The binder covered a patch of a bacterial hydrogenase maturation protease formed by two helical stretches and their neighboring loops. One stretch carried isoleucine and leucine side chains between aspartates, and the other presented two phenylalanines and a lysine.

Target sequence: MPVAIYCGAQSLSYVIRSQALMKKVLVYGIGNPYRCDDAIGIKVAQELAEKIAEPLIDIKWGSIDGIAILDEIVGYERVIFIDSVKTEHGKPGDIYKIKPSSHNDIDEPFSSHGINFMTALQFGKKFDLKMPEQIDIYAVEIIDNTSFSEECTKKVKASIPKIVEAIIGELEANEGSE

The starting design was a 71-residue minibinder that faced this patch with its first two helices and nearby loops.

Starting binder sequence: SPVEVTERDLRIIAEYIEQISARRAIALLKQVVKSAGIDESKFSPSVFTGDDRETVAEFYRQLEAVARRRQ

In silico complex, binder last:
């Protein structure tokens, strides 16, 4: 732990101690940045990281594979995942809020990215890891997740501001109770 | 609070310990032993004091053997 260098040691020490003690919320954008709309979760997380400057909110993105999800979520009180989905009747940019604990079948959509949330949750709880009390998944309806492209389709890209605002709204509503 | 360490759990543990540092893997294995209520005397004492990949591999192998005998 670095010693307070200057500026009123009391206030600097307080800031360092607060940051070291508390990481309460994780926002994680899931996807593949090279498969067109499959990058939507990553793009939204990157936008959120530019707009949110809360010390208790960590914003990350990447491709999570299998049990590695435990390494990312243990120690957070709340986790919000942003991911993509393709449904038969959804419109591009539609947003679905899903709770894995209330939907045993949710793992099938995430299994296309190699993630099994129910398995990870069950294991962590069984062996007394410090698991989040709240996990939410924001799944975004997409068009094309097979083309080799670093850019989302025009319609899905156009939905990014709406998705960002929905998640900011969710974070602000809960942050008022902290 | 004692839980059974199943074959599915062993597969999950094997995958997880390969993805984290040796020190974290040993901490995880200790937590599994604790949660399962397994007597530490079932293990070589060195697996509880080591901090390298060879210790991780040996600890996991011993856990696997103990868990399978209890099933």
């Amino acid at each position: 732990m670095p010693v307070a260098i200057y500026c009123g040691a009391q206030s600097l020490s307080y800031v360092i101690r607060s940051q070291a003690l508390m990481k309460k919320v994780l926002v994680y954008g899931i996807g593949n940045p090279y498969r067109c709309d499959d990058a939507i979760g990553i793009k939204v997380a990157q936008e959120l990281a530019e707009k949110i400057a809360e010390p208790l909110i960590d914003i990350k993105w990447g491709s999570i594979d299998g049990i590695a999800i435990l390494d990312e979520i243990v120690g957070y009180e709340r986790v919000i995942f942003i991911d993509s989905v393709k449904t038969e009747h959804g419109k591009p940019g539609d947003i679905y809020k899903i709770k894995p604990s209330s939907h045993n079948d949710i793992d099938e959509p995430f299994s296309s990215h190699g993630i099994n949330f129910m398995t990870a949750l069950q294991f962590g709880k069984k062996f007394d890891l410090k698991m989040p009390e709240q996990i939410d998944i924001y799944a975004v309806e997409i068009i094309d997740n097979t083309s080799f492209s670093e850019e989302c389709t025009k319609k899905v890209k156009a939905s990014i501001p709406k998705i960002v605002e929905a998640i900011i709204g969710e974070l602000e509503a809960n942050e008022g109770s902290e | 609070s004692p839980v059974e360490v199943t074959e599915r759990d062993l597969r999950i543990i094997a995958e997880y310990i390969e993805q984290i540092s040796a020190r974290r893997a040993i901490a995880l294995l200790k937590q599994v032993v604790k949660s399962a209520g397994i007597d530490e005397s079932k293990f070589s004492p060195s697996v509880f004091t080591g901090d390298d990949r060879e210790t991780v591999a040996e600890f996991y192998r011993q856990l696997e053997a103990v868990a399978r005998r209890r099933q």

All structures and binding changes here came from computer predictions, and none was measured. Each candidate was built on the reference, meaning the best design up to that point, and compared with it.

## Candidate 1: position 35

The first mutation changed serine 35 to glutamine in the binder's second helix. The serine had rested on target Phe127 and hydrogen-bonded to its backbone and to Asp128. In silico, the variant's affinity was on par with the reference, which stayed in place.

Gln35 lay against both target residues without those bonds, while binder Gln31 gained one to the Asp128 backbone. The gain may have offset the loss.

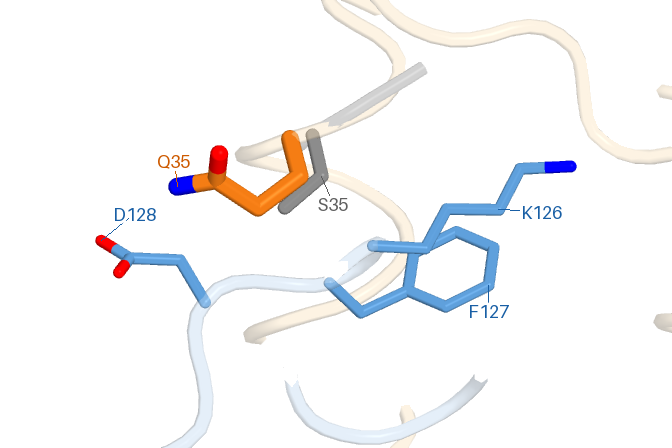
Serine 35 to glutamine beside target Lys126, Phe127 and Asp128, with the old side chain gray, the new one orange and the target blue. In every panel, a dashed line is a polar contact in that particular model; some don't hold up in repeat predictions, and the text doesn't count them.

## Candidate 2: position 16

In the binder's first helix, tyrosine 16, which leaned on target Ile67 and Leu70, was changed to tryptophan. Predicted binding held steady, and the tyrosine stayed.

The larger ring also reached target Asp71, Phe123 and Leu129. There was evidently room for it, but covering more surface brought no computed benefit.

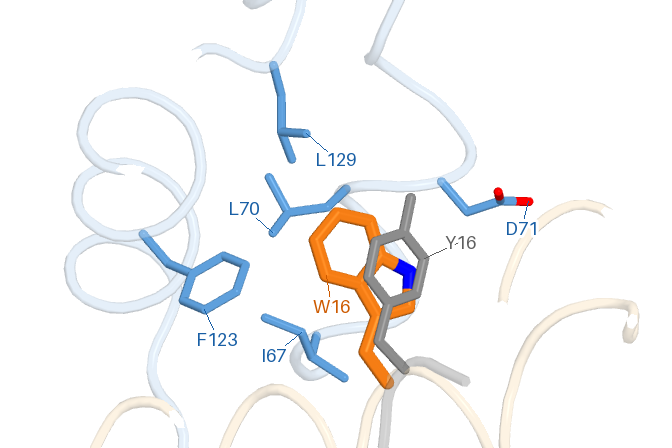
Tyrosine 16 to tryptophan among target Ile67, Leu70, Asp71, Phe123 and Leu129.

## Candidate 3: positions 9 and 16

Two mutations came together in the first helix: aspartate 9 to asparagine and tyrosine 16 to asparagine. Asp9 had touched target Phe127 and formed a salt bridge with Lys126, and Tyr16 had covered Ile67 and Leu70. The variant was predicted to bind far more weakly than the reference and was discarded.

No reliable bound arrangement emerged. Losing a charge pair or a nonpolar cover could each have hurt, and this candidate could not separate them.

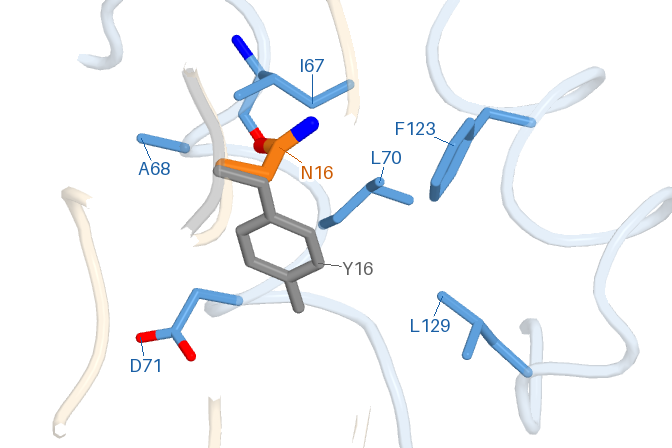
Tyrosine 16 to asparagine, overlaid on the earlier design's pose, near target Ile67, Leu70 and Phe123.

## Candidate 4: positions 8 and 32

This candidate changed arginine 8 to lysine in the first helix and valine 32 to threonine in the second. Arg8 had hydrogen-bonded to target Thr119, and Val32 had sat against Phe127. The pair was affinity-neutral in the prediction and was not kept.

Lys8 only grazed Thr119, and binder Glu15 picked up target Ile115. Thr32 still met Phe127, probably because threonine has nearly the shape of valine.

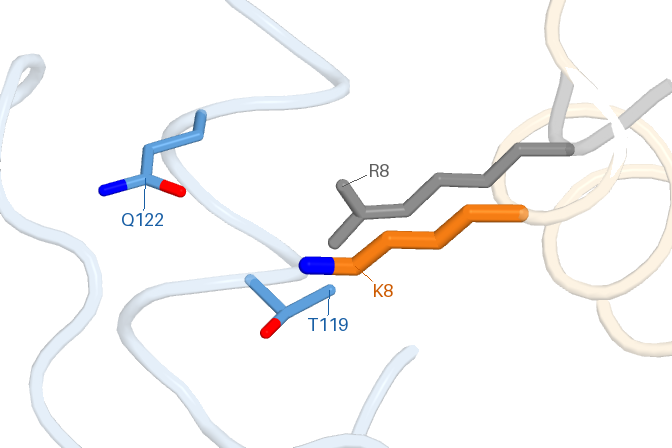
Arginine 8 to lysine near target Thr119 and Gln122.

## Candidate 5: positions 31 and 35

In the second helix, glutamine 31 went to leucine and serine 35 to arginine. Both had hydrogen-bonded to the backbone of target Phe127, and the serine also to Asp128. Computed affinity matched that of the reference, which remained unchanged.

Leu31 made only glancing contact with target residues 127 to 129, and Arg35 lay on Phe127 and Asp128 without a salt bridge. The original hydrogen bonds to this loop therefore seemed dispensable.

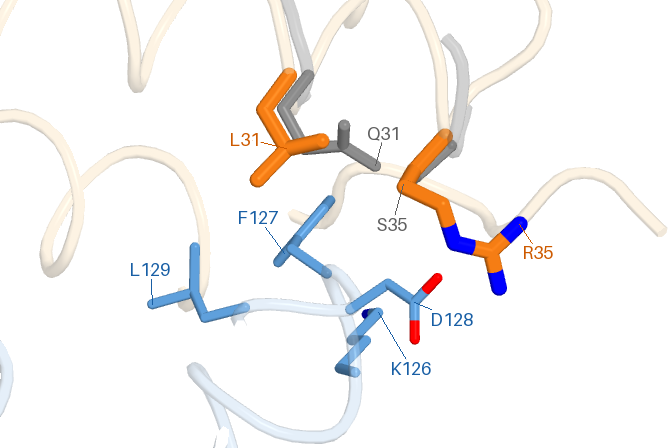
Glutamine 31 to leucine and serine 35 to arginine along target Lys126, Phe127, Asp128 and Leu129.

## Candidate 6: position 9

Here aspartate 9 was changed to asparagine alone, at the binder position that touched target Phe127 and paired with Lys126. Predicted binding worsened greatly, and the aspartate was retained.

Again the complex could not be placed with confidence. Asparagine is about the size of aspartate but uncharged, so the salt bridge was probably an anchor. This mutation alone was enough to account for the result of candidate 3.

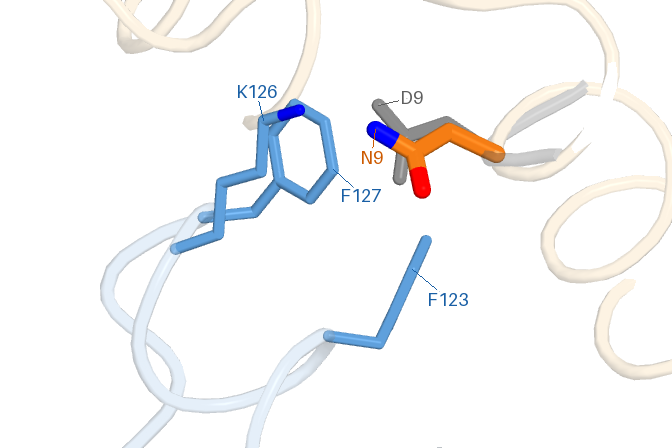
Aspartate 9 to asparagine, overlaid on the earlier design's pose, beside target Phe123, Lys126 and Phe127.

## Candidate 7: positions 4 and 19

The mutations were glutamate 4 to methionine, in the binder's opening loop, and glutamine 19 to lysine, in the first helix. Glu4 had made a backbone hydrogen bond to target Lys126, while Gln19 had touched Ala68 and bonded to its backbone. The variant was expected to bind tighter and became the reference.

Met4 preserved the backbone bond. Lys19 stayed against Ala68 and formed a salt bridge with target Asp65. That new charge pair was a plausible cause, although neither mutation was tested alone.

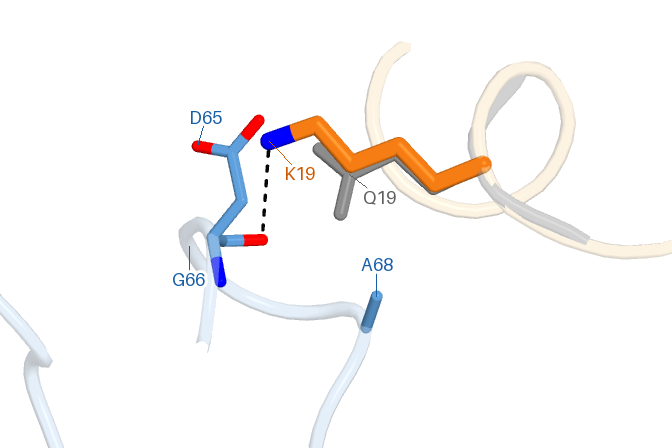
Glutamine 19 to lysine near target Asp65, Gly66 and Ala68, with the old binder overlaid on the new pose.

## Candidate 8: positions 24 and 31

In the second helix, arginine 24 became glutamine and glutamine 31 became threonine. Arg24 had formed a salt bridge with target Asp71, and Gln31 had bonded to the Phe127 backbone. In the model, this was a strongly affinity-reducing change, so it was dropped.

Gln24 hardly reached Asp71, and Thr31 merely brushed Phe127 and Leu129. The lost salt bridge may have contributed, as might threonine's poor fit in helices, but their shares were unknown.

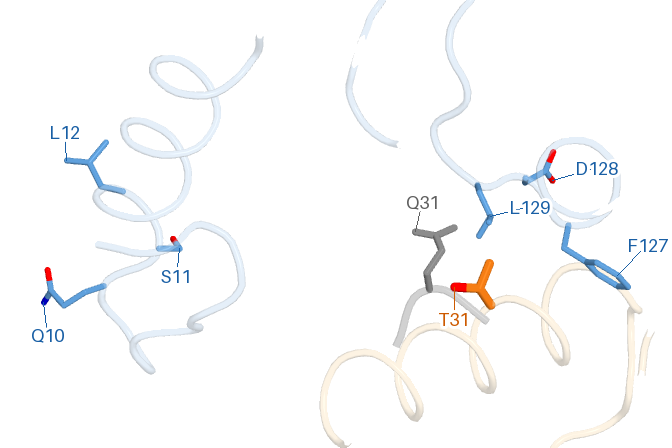
Glutamine 31 to threonine near target Phe127, Asp128 and Leu129.

## Candidate 9: positions 16 and 31

This candidate combined tyrosine 16 to asparagine with glutamine 31 to arginine. In the current reference, Tyr16 touched target Ile67, Ala68, Leu70, Asp71 and Phe123 and bonded to the Asp71 backbone, while Gln31 bonded to the Phe127 backbone. In silico, affinity declined steeply, and the reference stood.

The binder shifted, leaving Asn16 on Ile67 alone and Arg31 on Leu129, and binder Ser35 lost its bond to Asp128. A small polar residue probably suited this nonpolar surface poorly, though Arg31 could have shared responsibility.

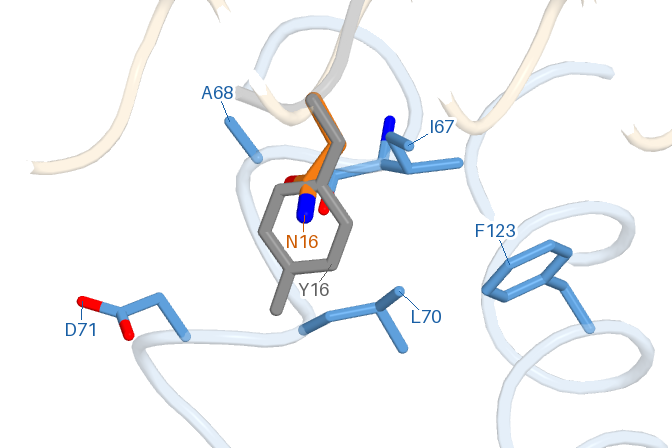
Tyrosine 16 to asparagine facing target Ile67, Ala68, Leu70, Asp71 and Phe123.

## Candidate 10: positions 13 and 40

The mutations were isoleucine 13 to tryptophan and glutamate 40 to leucine. Ile13, in the first helix, had pressed against target Phe123, whereas Glu40 lay in a loop without lasting target contact. Predicted binding was much worse, and neither mutation was carried forward.

The prediction gave no dependable pose. Tryptophan may have been too bulky beside Phe123, although an effect of Leu40 on the binder's fold could not be excluded.

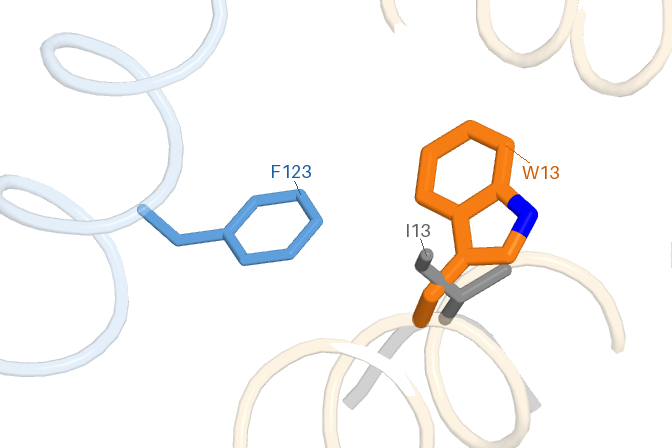
Isoleucine 13 to tryptophan against target Phe123.

## Candidate 11: position 24

Arginine 24, the binder's salt-bridge partner for target Asp71, was changed to aspartate. The variant was predicted to bind more weakly than the reference and was set aside.

Asp24 put negative charge close to Asp71, probably replacing attraction with repulsion. Binder Tyr16 lost its packing against Asp71, while Ile12 and Glu15 reached target Ile115 and Lys19 reached Ile67. The decline was smaller than in candidate 8, suggesting that the lost bridge was not the whole explanation there.

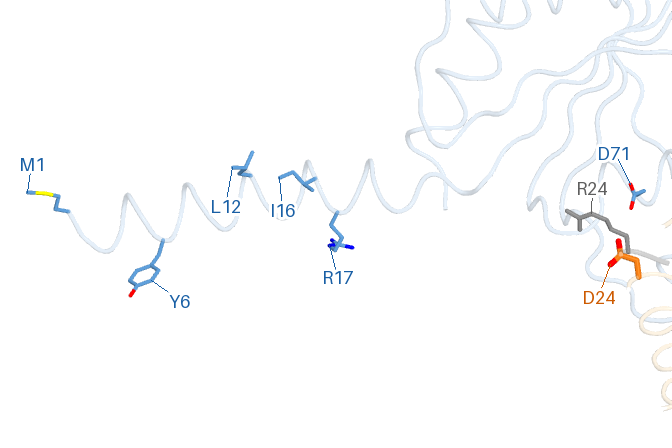
Arginine 24 to aspartate near target Asp71, Leu12, Ile16 and Arg17.

## Candidate 12: position 16

The next mutation took tyrosine 16 to leucine, replacing the ring that spanned target Ile67, Ala68, Leu70, Asp71 and Phe123. The model rated this an affinity-enhancing change, and the variant became the reference.

Leu16 touched only Ile67 and Ala68. Meanwhile, binder Arg24 gained a hydrogen bond to the Asp71 backbone, and Gln31 met Leu129. Leucine, which favors helices, may have kept the useful nonpolar contact while letting its neighbors settle. As with tryptophan, breadth of contact was a poor guide.

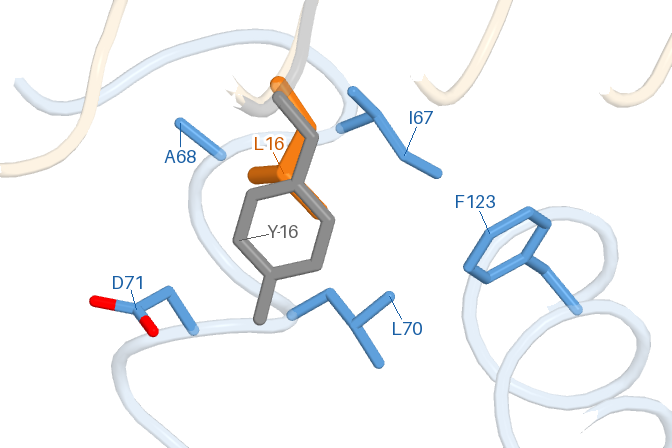
Tyrosine 16 to leucine beside target Ile67, Ala68, Leu70, Asp71 and Phe123.

## Candidate 13: positions 16 and 30

This candidate changed leucine 16 to asparagine and lysine 30 to phenylalanine. Leu16 had rested on target Ile67 and Ala68, and Lys30, in the second helix, had no consistent partner on the target. Computed affinity fell below that of the reference, which was kept.

The binder moved, with Asn16 touching only Ile67 and Phe30 meeting the target's Leu12. Binder Glu15 left Ile67, and Arg24 lost its bond to the Asp71 backbone. Every candidate carrying Asn16 had fared worse, consistent with a nonpolar preference, but each also carried another mutation.

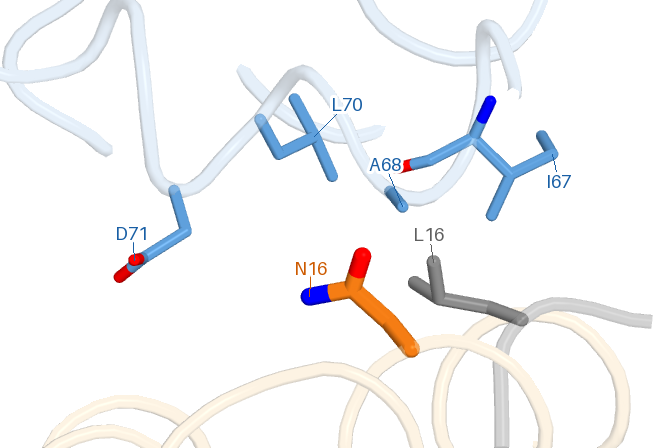
Leucine 16 to asparagine near target Ile67, Ala68, Leu70 and Asp71.

## Candidate 14: position 8

Arginine 8, the binder residue hydrogen-bonded to target Thr119, was changed to alanine. Predicted binding stayed about level, and the reference kept its arginine.

Ala8 made no persistent target contact, and binder Lys19 slipped off Ala68. Together with the earlier lysine variant, this suggested that the bond to Thr119 added little.

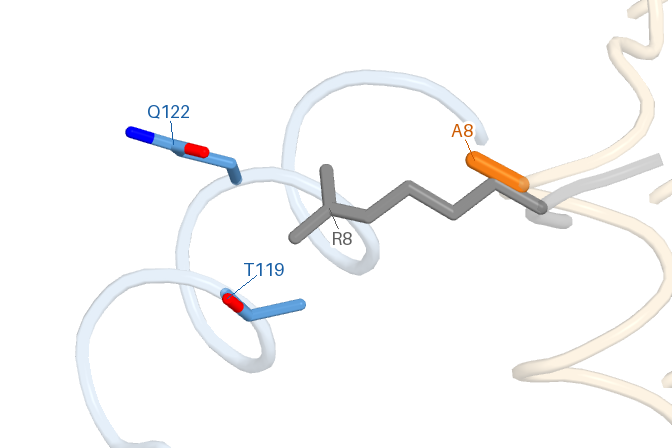
Arginine 8 to alanine near target Thr119 and Gln122.

## Candidate 15: positions 12 and 28

The mutations were isoleucine 12 to leucine in the first helix and leucine 28 to tyrosine in the second. Ile12 had touched target Ile67 and Phe123, and Leu28 had touched Leu129. The variant was modelled to bind tighter and replaced the reference.

Binder Leu12 kept the old contacts and added Thr119. Tyr28 lay across Leu70, Asp71 and Leu129 and hydrogen-bonded to Asp71, while Arg24 gave up its backbone bond there. A ring with a hydroxyl plausibly suited this mixed surface, but the credit could not be divided between the mutations.

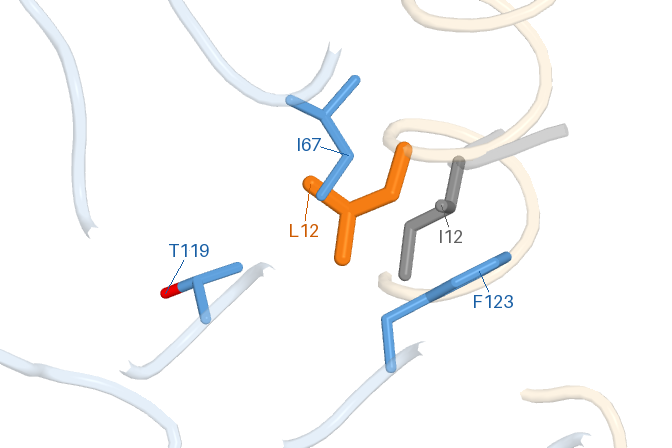
Isoleucine 12 to leucine among target Ile67, Thr119 and Phe123.

## The resulting design

Candidate 15 was the best overall, carrying Met4, Leu12, Leu16, Lys19 and Tyr28. Its interface was predicted with confidence, and its computed binding was far better than that of the starting design.

Final binder sequence: SPVMVTERDLRLIAELIEKISARRAIAYLKQVVKSAGIDESKFSPSVFTGDDRETVAEFYRQLEAVARRRQ

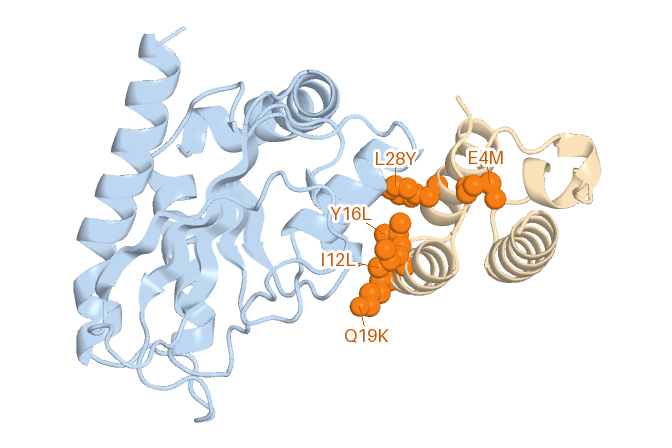
The final complex, with the target pale blue, the binder pale orange and side chains differing from the start as orange spheres.

## What the target wanted

The predictions favored a nonpolar center bordered by complementary charges. Medium-sized aliphatic side chains at binder positions 12, 13 and 16 covered target Ile67 and Phe123, with leucine preferred to the aromatic rings tried at 16. Binder Val3, Val5 and Val32 surrounded Phe127, and Tyr28 joined Leu70 and Leu129 to Asp71.

Among charges, the clearest predicted needs were aspartate at binder position 9, facing target Lys126, and arginine at 24, facing Asp71. Lysine at 19, facing Asp65, was favored as part of a paired mutation. Positions 8 and 35 looked tolerant, while 31 accepted leucine but remained uncertain for threonine and arginine.

The predictions argued against neutralizing position 9 or placing an acid at 24 and, less conclusively, against a small polar residue at 16 or a bulky ring at 13.